Student: The target is the alpha-component of sulfite reductase [NADPH] flavoprotein from Pseudoalteromonas, possibly a single domain of it.

Target sequence: MKNLSIIVGSQMGSAEYVAEQIQEALVEHDIHATVHEHPVLSEIKDNAWLICTSTHGAGELPDNIQSFASDLAEVAQLTHLTYAVIGLGDSSYDQFNQAAKELDQHLASKGAVKLVDRLEVDAQSEELPEDIALAWLPQLLAKL

Starting nanobody: EVQLVESGGGLVQAGGSLRLSCVASGITSPLSPLAWYRQPPGNERDWVATIYLGVKIYADSVKGRFTVSRDNAKNTLYLQMNSLEPEDTATYYCWDFELRIWGQGTLVTVSS

Folding the sequences together gives this model.
Amino acid sequence: MKNLSIIVGSQMGSAEYVAEQIQEALVEHDIHATVHEHPVLSEIKDNAWLICTSTHGAGELPDNIQSFASDLAEVAQLTHLTYAVIGLGDSSYDQFNQAAKELDQHLASKGAVKLVDRLEVDAQSEELPEDIALAWLPQLLAKL
Amino acid sequence: EVQLVESGGGLVQAGGSLRLSCVASGITSPLSPLAWYRQPPGNERDWVATIYLGVKIYADSVKGRFTVSRDNAKNTLYLQMNSLEPEDTATYYCWDFELRIWGQGTLVTVSS
């Protein structure tokens, strides 16, 4: 049995919905996922993380994960951690998926191990964000 | 026993196109997630594209240039590669997530 923390950054609920769909799908694969809609770093005990975040404003983190990111910046190293990132964004903006890119880079700089390349979900896509994430999920499962 | 056999690789000039095929030699599930991966010389195997339940997803480096498709009647997975760049040079593999099997690979070389 694997345990996964899904850490959500969402301003309008889209990243939250994607995370919930992934959590539901993971049950069929004997993975217990805990969705953190208001993540507090000290309360997250799992050593495997899935970051699922949109980008707010001109490339900023959603409000609900700004404290989490600030606390993360003070951590010296995360060499025990494995992770993956899903970014929700819109390629019509210059700062496409910037929040997800910055979190990905930050985790890697602290020695966390990326399981798969970051998934960039584009609002310009004809596919629904949750369908894109579910089609991607087998890649993550192969590494868990 | 199922085997996956890739074909269609070769030498092509930058800006050119190739279509790769991956044929299954046995019974496969039309519901299985199928993917293309590539291994650049001296590097690890990188994900390129997946088709699962009719949904197609792509690595950022190939979005807009590559199209994955599937013909279940022929047990064949395709990768249409357009606007090829030298960085696309790699051995291309197909992967079946349910059966956990790879094909033998087909070499694509893109010259500048």

Tutor: All structures and binding effects here are model predictions, not experimental findings.

Student: Numbering sequentially along each chain, take the binder's leucine 99 to arginine, in CDR3. Is predicted binding up, down or flat?

Tutor: Flat. Neither side chain keeps a steady contact with the target, so the starting nanobody remains the working design.

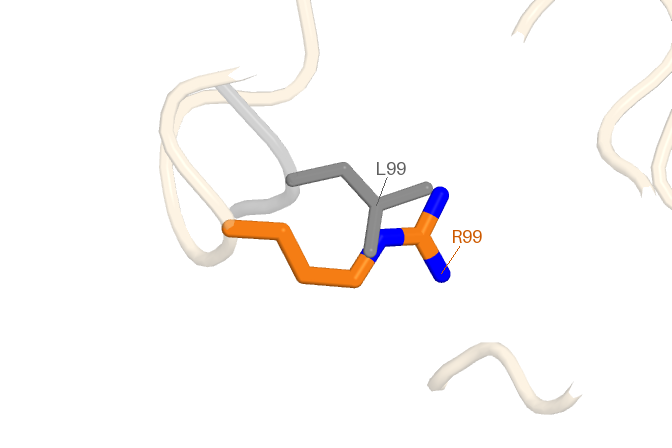
Leucine 99 to arginine, with the old side chain gray and the new orange; target residues, blue in close-ups, are too distant to appear. Only one of the repeated predictions is pictured each time, with dashes for its possible hydrogen bonds; the text counts only contacts that most of the models share.

Student: Which way does predicted affinity move with glycine 54 to serine, in CDR2?

Tutor: Upward. Glycine only grazes the target's Glu127, whereas serine hydrogen-bonds to it. The pose also shifts: the binder's Tyr37 gains a hydrogen bond to the backbone of target Pro138, and its Thr50 and Tyr52 pick up packing, so the benefit may be spread around. This becomes the working design.

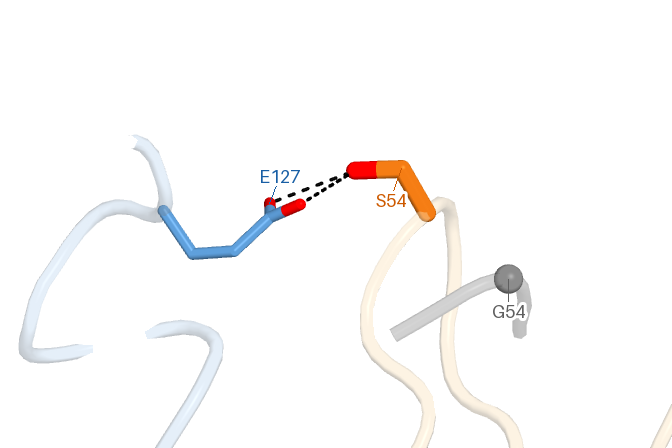
Glycine 54 to serine, beside the target's Glu127.

Student: What does proline 33 to lysine in CDR1, with phenylalanine 97 to glutamine in CDR3, do to binding?

Tutor: It sharply weakens predicted binding, leaving no reliable pose. Phe97 nestles against the target's Ala25, His29, Leu137, Pro138 and Leu141, while Pro33 brushes its Leu134 and Pro138. Polar side chains probably suit this greasy surface poorly, though either mutation could be responsible.

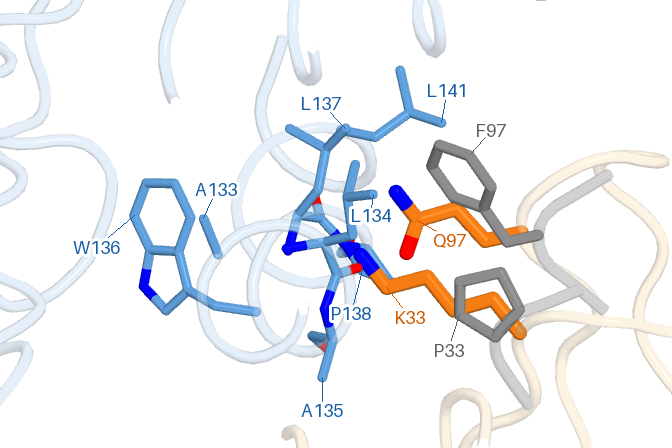
Both mutations, at 33 and 97, overlaid on the earlier pose near target Leu134, Leu137, Pro138 and Leu141.

Student: Leucine 53 to phenylalanine in CDR2, with phenylalanine 97 to leucine: up, down or flat?

Tutor: Far down in the prediction, with no dependable placement. Leu53 only skims the target's Asp131. Leucine keeps position 97 hydrophobic, so either its branched shape fits badly or the ring at 53 is unwelcome.

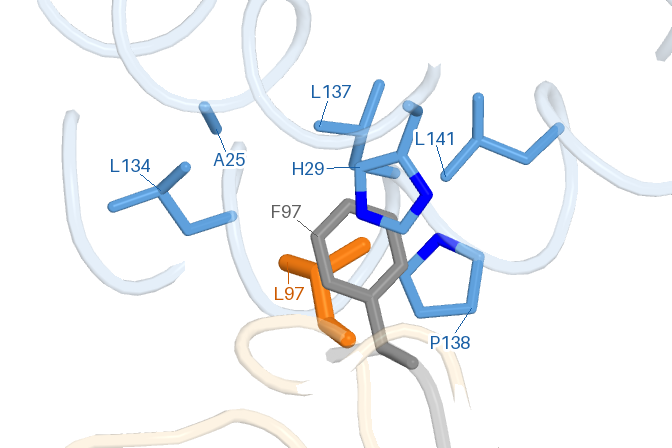
Phenylalanine 97 to leucine, among target His29, Leu137, Pro138 and Leu141.

Student: Where does affinity go with serine 54 to glycine, plus glutamate 98 to methionine in CDR3?

Tutor: It is predicted to stay about level. The hydrogen bond to the target's Glu127 goes, but Met98 packs against target Glu28, where Glu98 faced a like charge. A loss and a gain may cancel. The working design keeps Ser54 and Glu98.

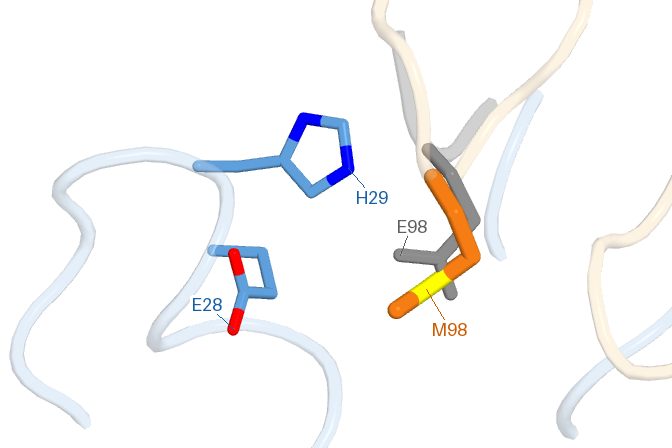
Glutamate 98 to methionine, near target Glu28 and His29.

Student: What do leucine 53 to serine and phenylalanine 97 to tyrosine do?

Tutor: They greatly weaken modelled binding, and no convincing complex forms. Tyrosine could push a hydroxyl into the hydrophobic patch that Phe97 occupies, but Ser53 may share the blame.

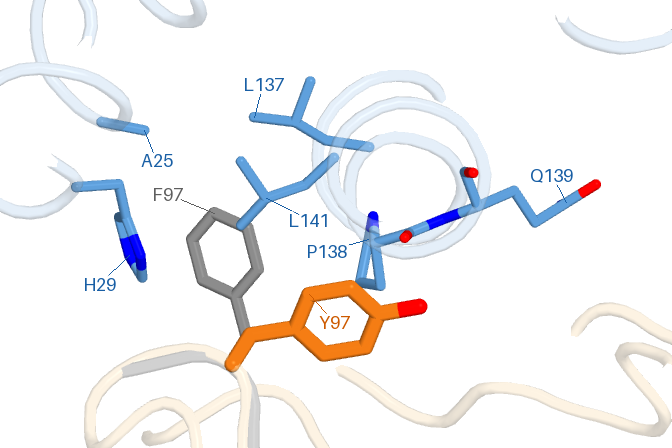
Phenylalanine 97 to tyrosine, overlaid on the earlier pose by target Leu137, Pro138 and Leu141.

Student: Phenylalanine 97 to threonine alone: up, down or flat?

Tutor: Steeply down, the model predicts, with no trustworthy pose. This mutant isolates position 97. Threonine is short and partly polar, and probably cannot cover the surface the ring does.

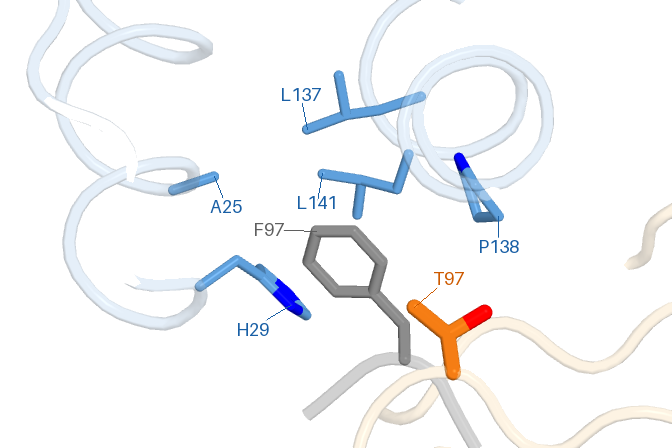
Phenylalanine 97 to threonine, facing target Ala25, His29, Leu137 and Leu141.

Student: Which direction for phenylalanine 97 to histidine?

Tutor: Far downward in predicted affinity, again without a settled pose. A ring is evidently not enough; histidine's polar nitrogens are likely a poor match for the target's leucines.

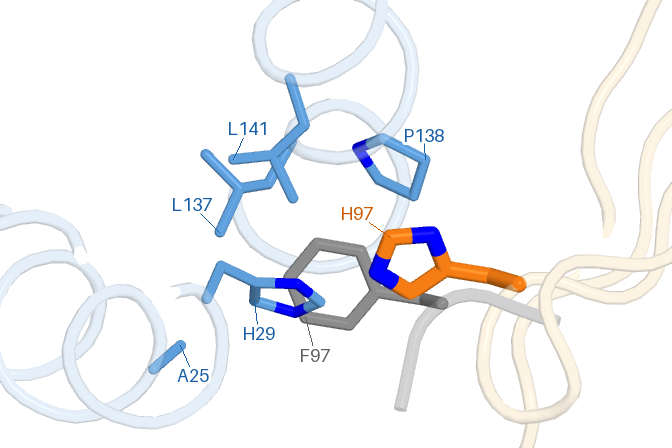
Phenylalanine 97 to histidine, near target Leu137, Pro138 and Leu141.

Student: What does phenylalanine 97 to methionine do?

Tutor: It strengthens predicted binding. Methionine keeps the backbone hydrogen bond to target His29 and the packing on Leu137, Pro138 and Leu141, though it no longer packs against Ala25 or His29. The contacts alone don't explain the gain; perhaps a flexible, unbranched hydrophobic chain settles in more comfortably. Met97 joins the working design.

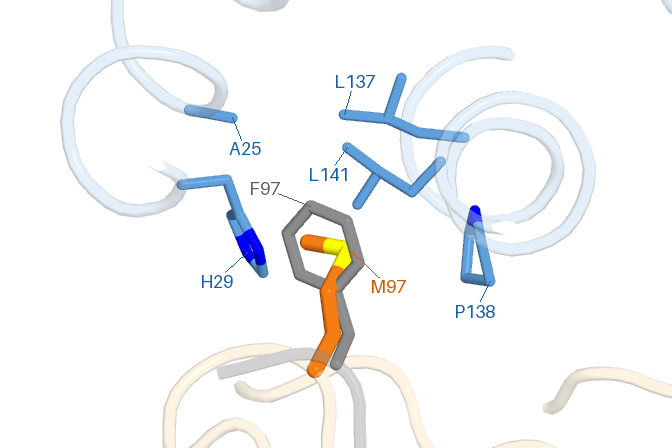
Phenylalanine 97 to methionine, with target His29, Leu137, Pro138 and Leu141.

Student: Tyrosine 52 to tryptophan and valine 55 to threonine, both in CDR2: up, down or flat?

Tutor: Far down, with no credible pose predicted. Tyr52 lies against the target's Asp131, Leu134 and Ala135, and Val55 against its Glu127, Asp131, Ile132 and Ala135. Tryptophan may be too bulky, or threonine too polar.

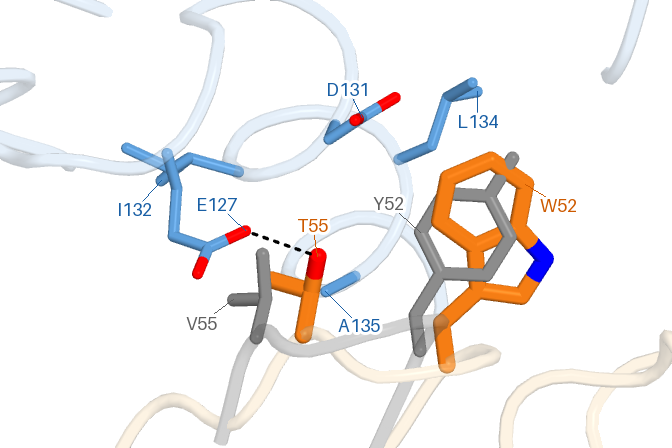
Tyrosine 52 to tryptophan and valine 55 to threonine, around target Asp131, Ile132 and Ala135.

Student: How does affinity move with tyrosine 52 to histidine and leucine 53 to arginine?

Tutor: Upward, by prediction. His52 retains tyrosine's packing partners, and Arg53 turns a glancing contact with target Asp131 into a salt bridge. That charge pairing is a plausible cause, although the mutations come together. Both enter the working design.

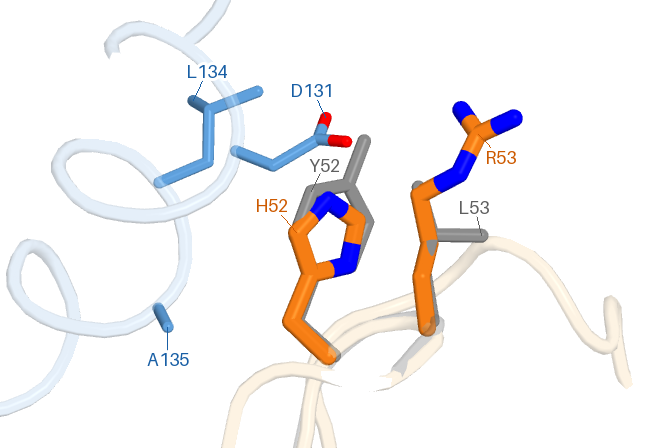
Tyrosine 52 to histidine and leucine 53 to arginine, beside target Asp131, Leu134 and Ala135.

Student: What does arginine 53 to asparagine do?

Tutor: It weakens predicted binding. Asparagine still hydrogen-bonds to target Asp131, but the salt bridge is gone, which suggests the positive charge matters. Arg53 stays.

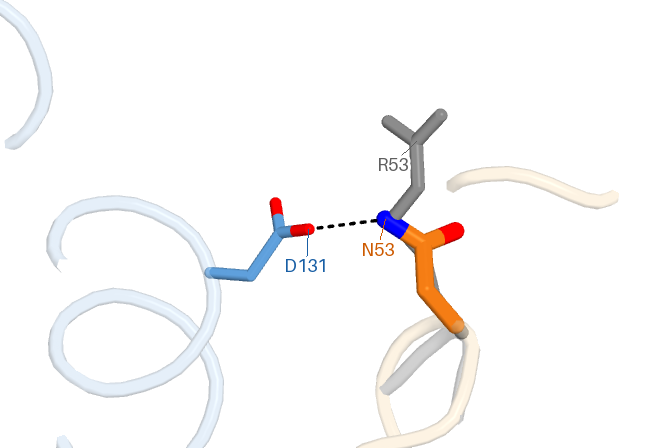
Arginine 53 to asparagine, next to target Asp131.

Student: Isoleucine 57 to leucine in CDR2, with arginine 100 to asparagine in CDR3: up, down or flat?

Tutor: Up, in the model. Leu57 packs on the target's Ala135 and Trp136, as isoleucine does. Asn100 keeps a hydrogen bond to the backbone of target Glu28 and contact with His29, but gives up packing on Glu28 and a salt bridge to Asp30. The binder's Arg53 gains packing on Asp131. These contacts give no clear reason for the improvement, and both mutations pass into the working design.

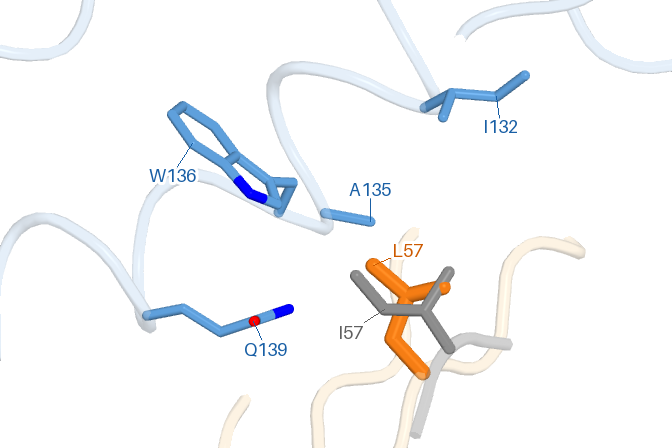
Isoleucine 57 to leucine, by target Ala135 and Trp136.

Student: Which way does affinity go with threonine 50 to tyrosine, in CDR2?

Tutor: Sharply downward in the prediction, with no reliable docking. Thr50 sits against the target's Ala135 and Pro138, where there is probably no room for a ring.

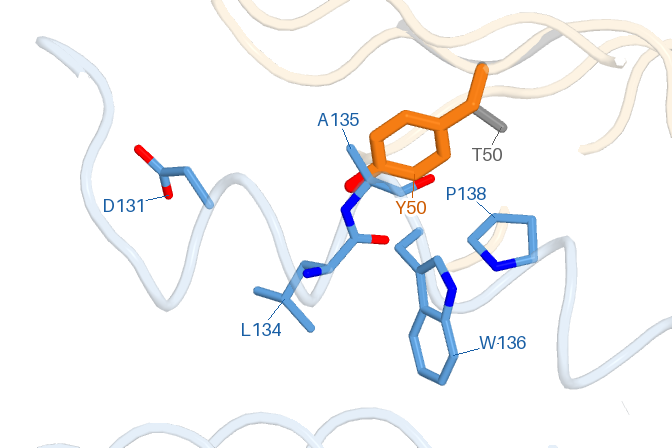
Threonine 50 to tyrosine, overlaid on the earlier pose at target Ala135 and Pro138.

Student: What do valine 55 to arginine and leucine 57 to tyrosine do?

Tutor: They weaken predicted binding greatly, and the nanobody lands elsewhere. Arg55 forms salt bridges with target Asp71 and Glu74, while Tyr57 packs on Val40 and hydrogen-bonds to Asp71. These larger, more polar side chains probably fit the original surface around Ala135 badly, and the new contacts don't compensate.

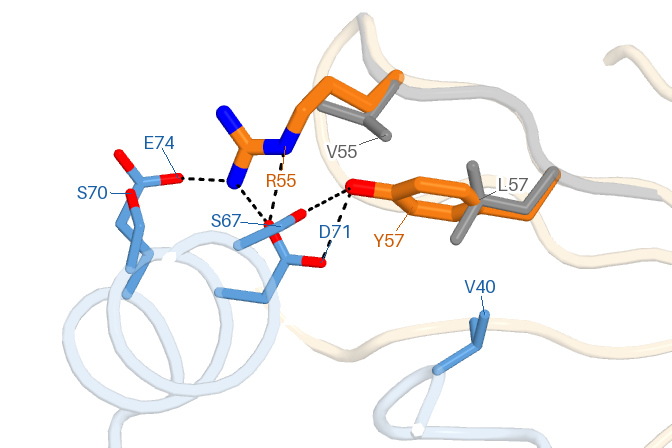
Valine 55 to arginine and leucine 57 to tyrosine, with the old binder overlaid on the new pose near target Val40, Asp71 and Glu74.

Student: Threonine 50 to phenylalanine with arginine 53 to tyrosine: up, down or flat?

Tutor: Far down, with no firm pose computed. This mutant puts another ring at 50 and removes the charge facing target Asp131. Earlier single mutations suggest both could hurt.

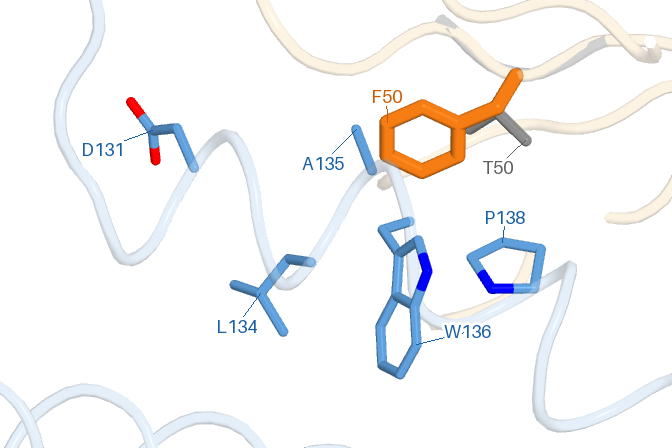
Threonine 50 to phenylalanine, overlaid on the earlier pose near target Ala135 and Pro138.

Student: Where does affinity move with proline 33 to isoleucine and leucine 99 to arginine?

Tutor: Nowhere much, the model says. Ile33 keeps proline's contact with target Leu134 and adds Pro138, while position 99 still has no steady partner. Extra contact brings no evident benefit, so neither mutation is kept.

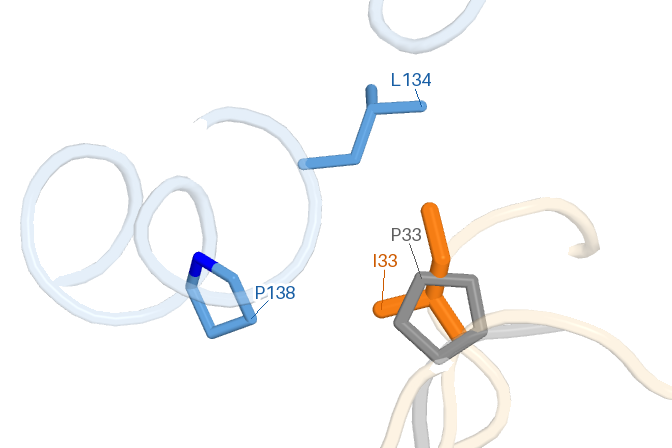
Proline 33 to isoleucine, near target Leu134 and Pro138.

Student: Which design is best overall?

Tutor: The one carrying His52, Arg53, Ser54, Leu57, Met97 and Asn100. It is predicted to bind far better than the start, with a confidently modelled interface.

Its sequence: EVQLVESGGGLVQAGGSLRLSCVASGITSPLSPLAWYRQPPGNERDWVATIHRSVKLYADSVKGRFTVSRDNAKNTLYLQMNSLEPEDTATYYCWDMELNIWGQGTLVTVSS

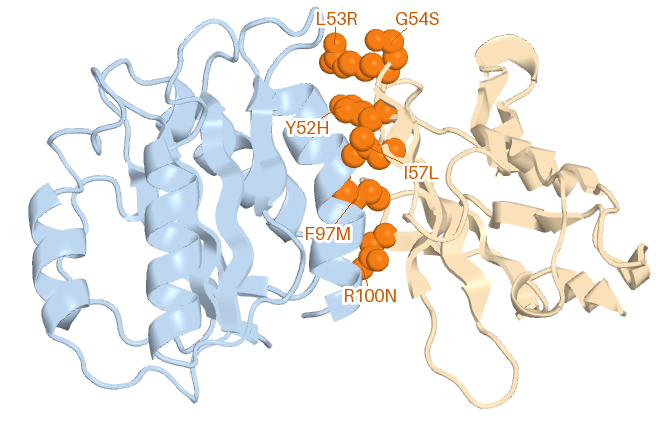
The final complex, with the target pale blue, the binder pale orange and the side chains changed from the start as orange spheres.

Student: So what does this target want from a binder?

Tutor: The predictions favor hydrophobic packing along the target's helical stretch from Asp131 to Ala142, flanked by polar contacts. Binder position 97 does best with methionine, which joins Trp95 against target Pro138 and Leu141. The binder's Thr50, Val55 and Leu57 cover target Ala135 with modestly sized side chains, and its framework Tyr37 and Trp47 meet Pro138.

On the acidic side, the predictions favor a positive Arg53 against target Asp131, with His52 hydrogen-bonding alongside, and a small donor, Ser54, for target Glu127. At the other edge, the binder's Asn100 holds the backbone of target Glu28.

They argue against polar side chains at 97, rings at 50 and losing the charge at 53. Added bulk or polarity at 52, 55 and 57 is also suspect, though that evidence comes only from paired mutations.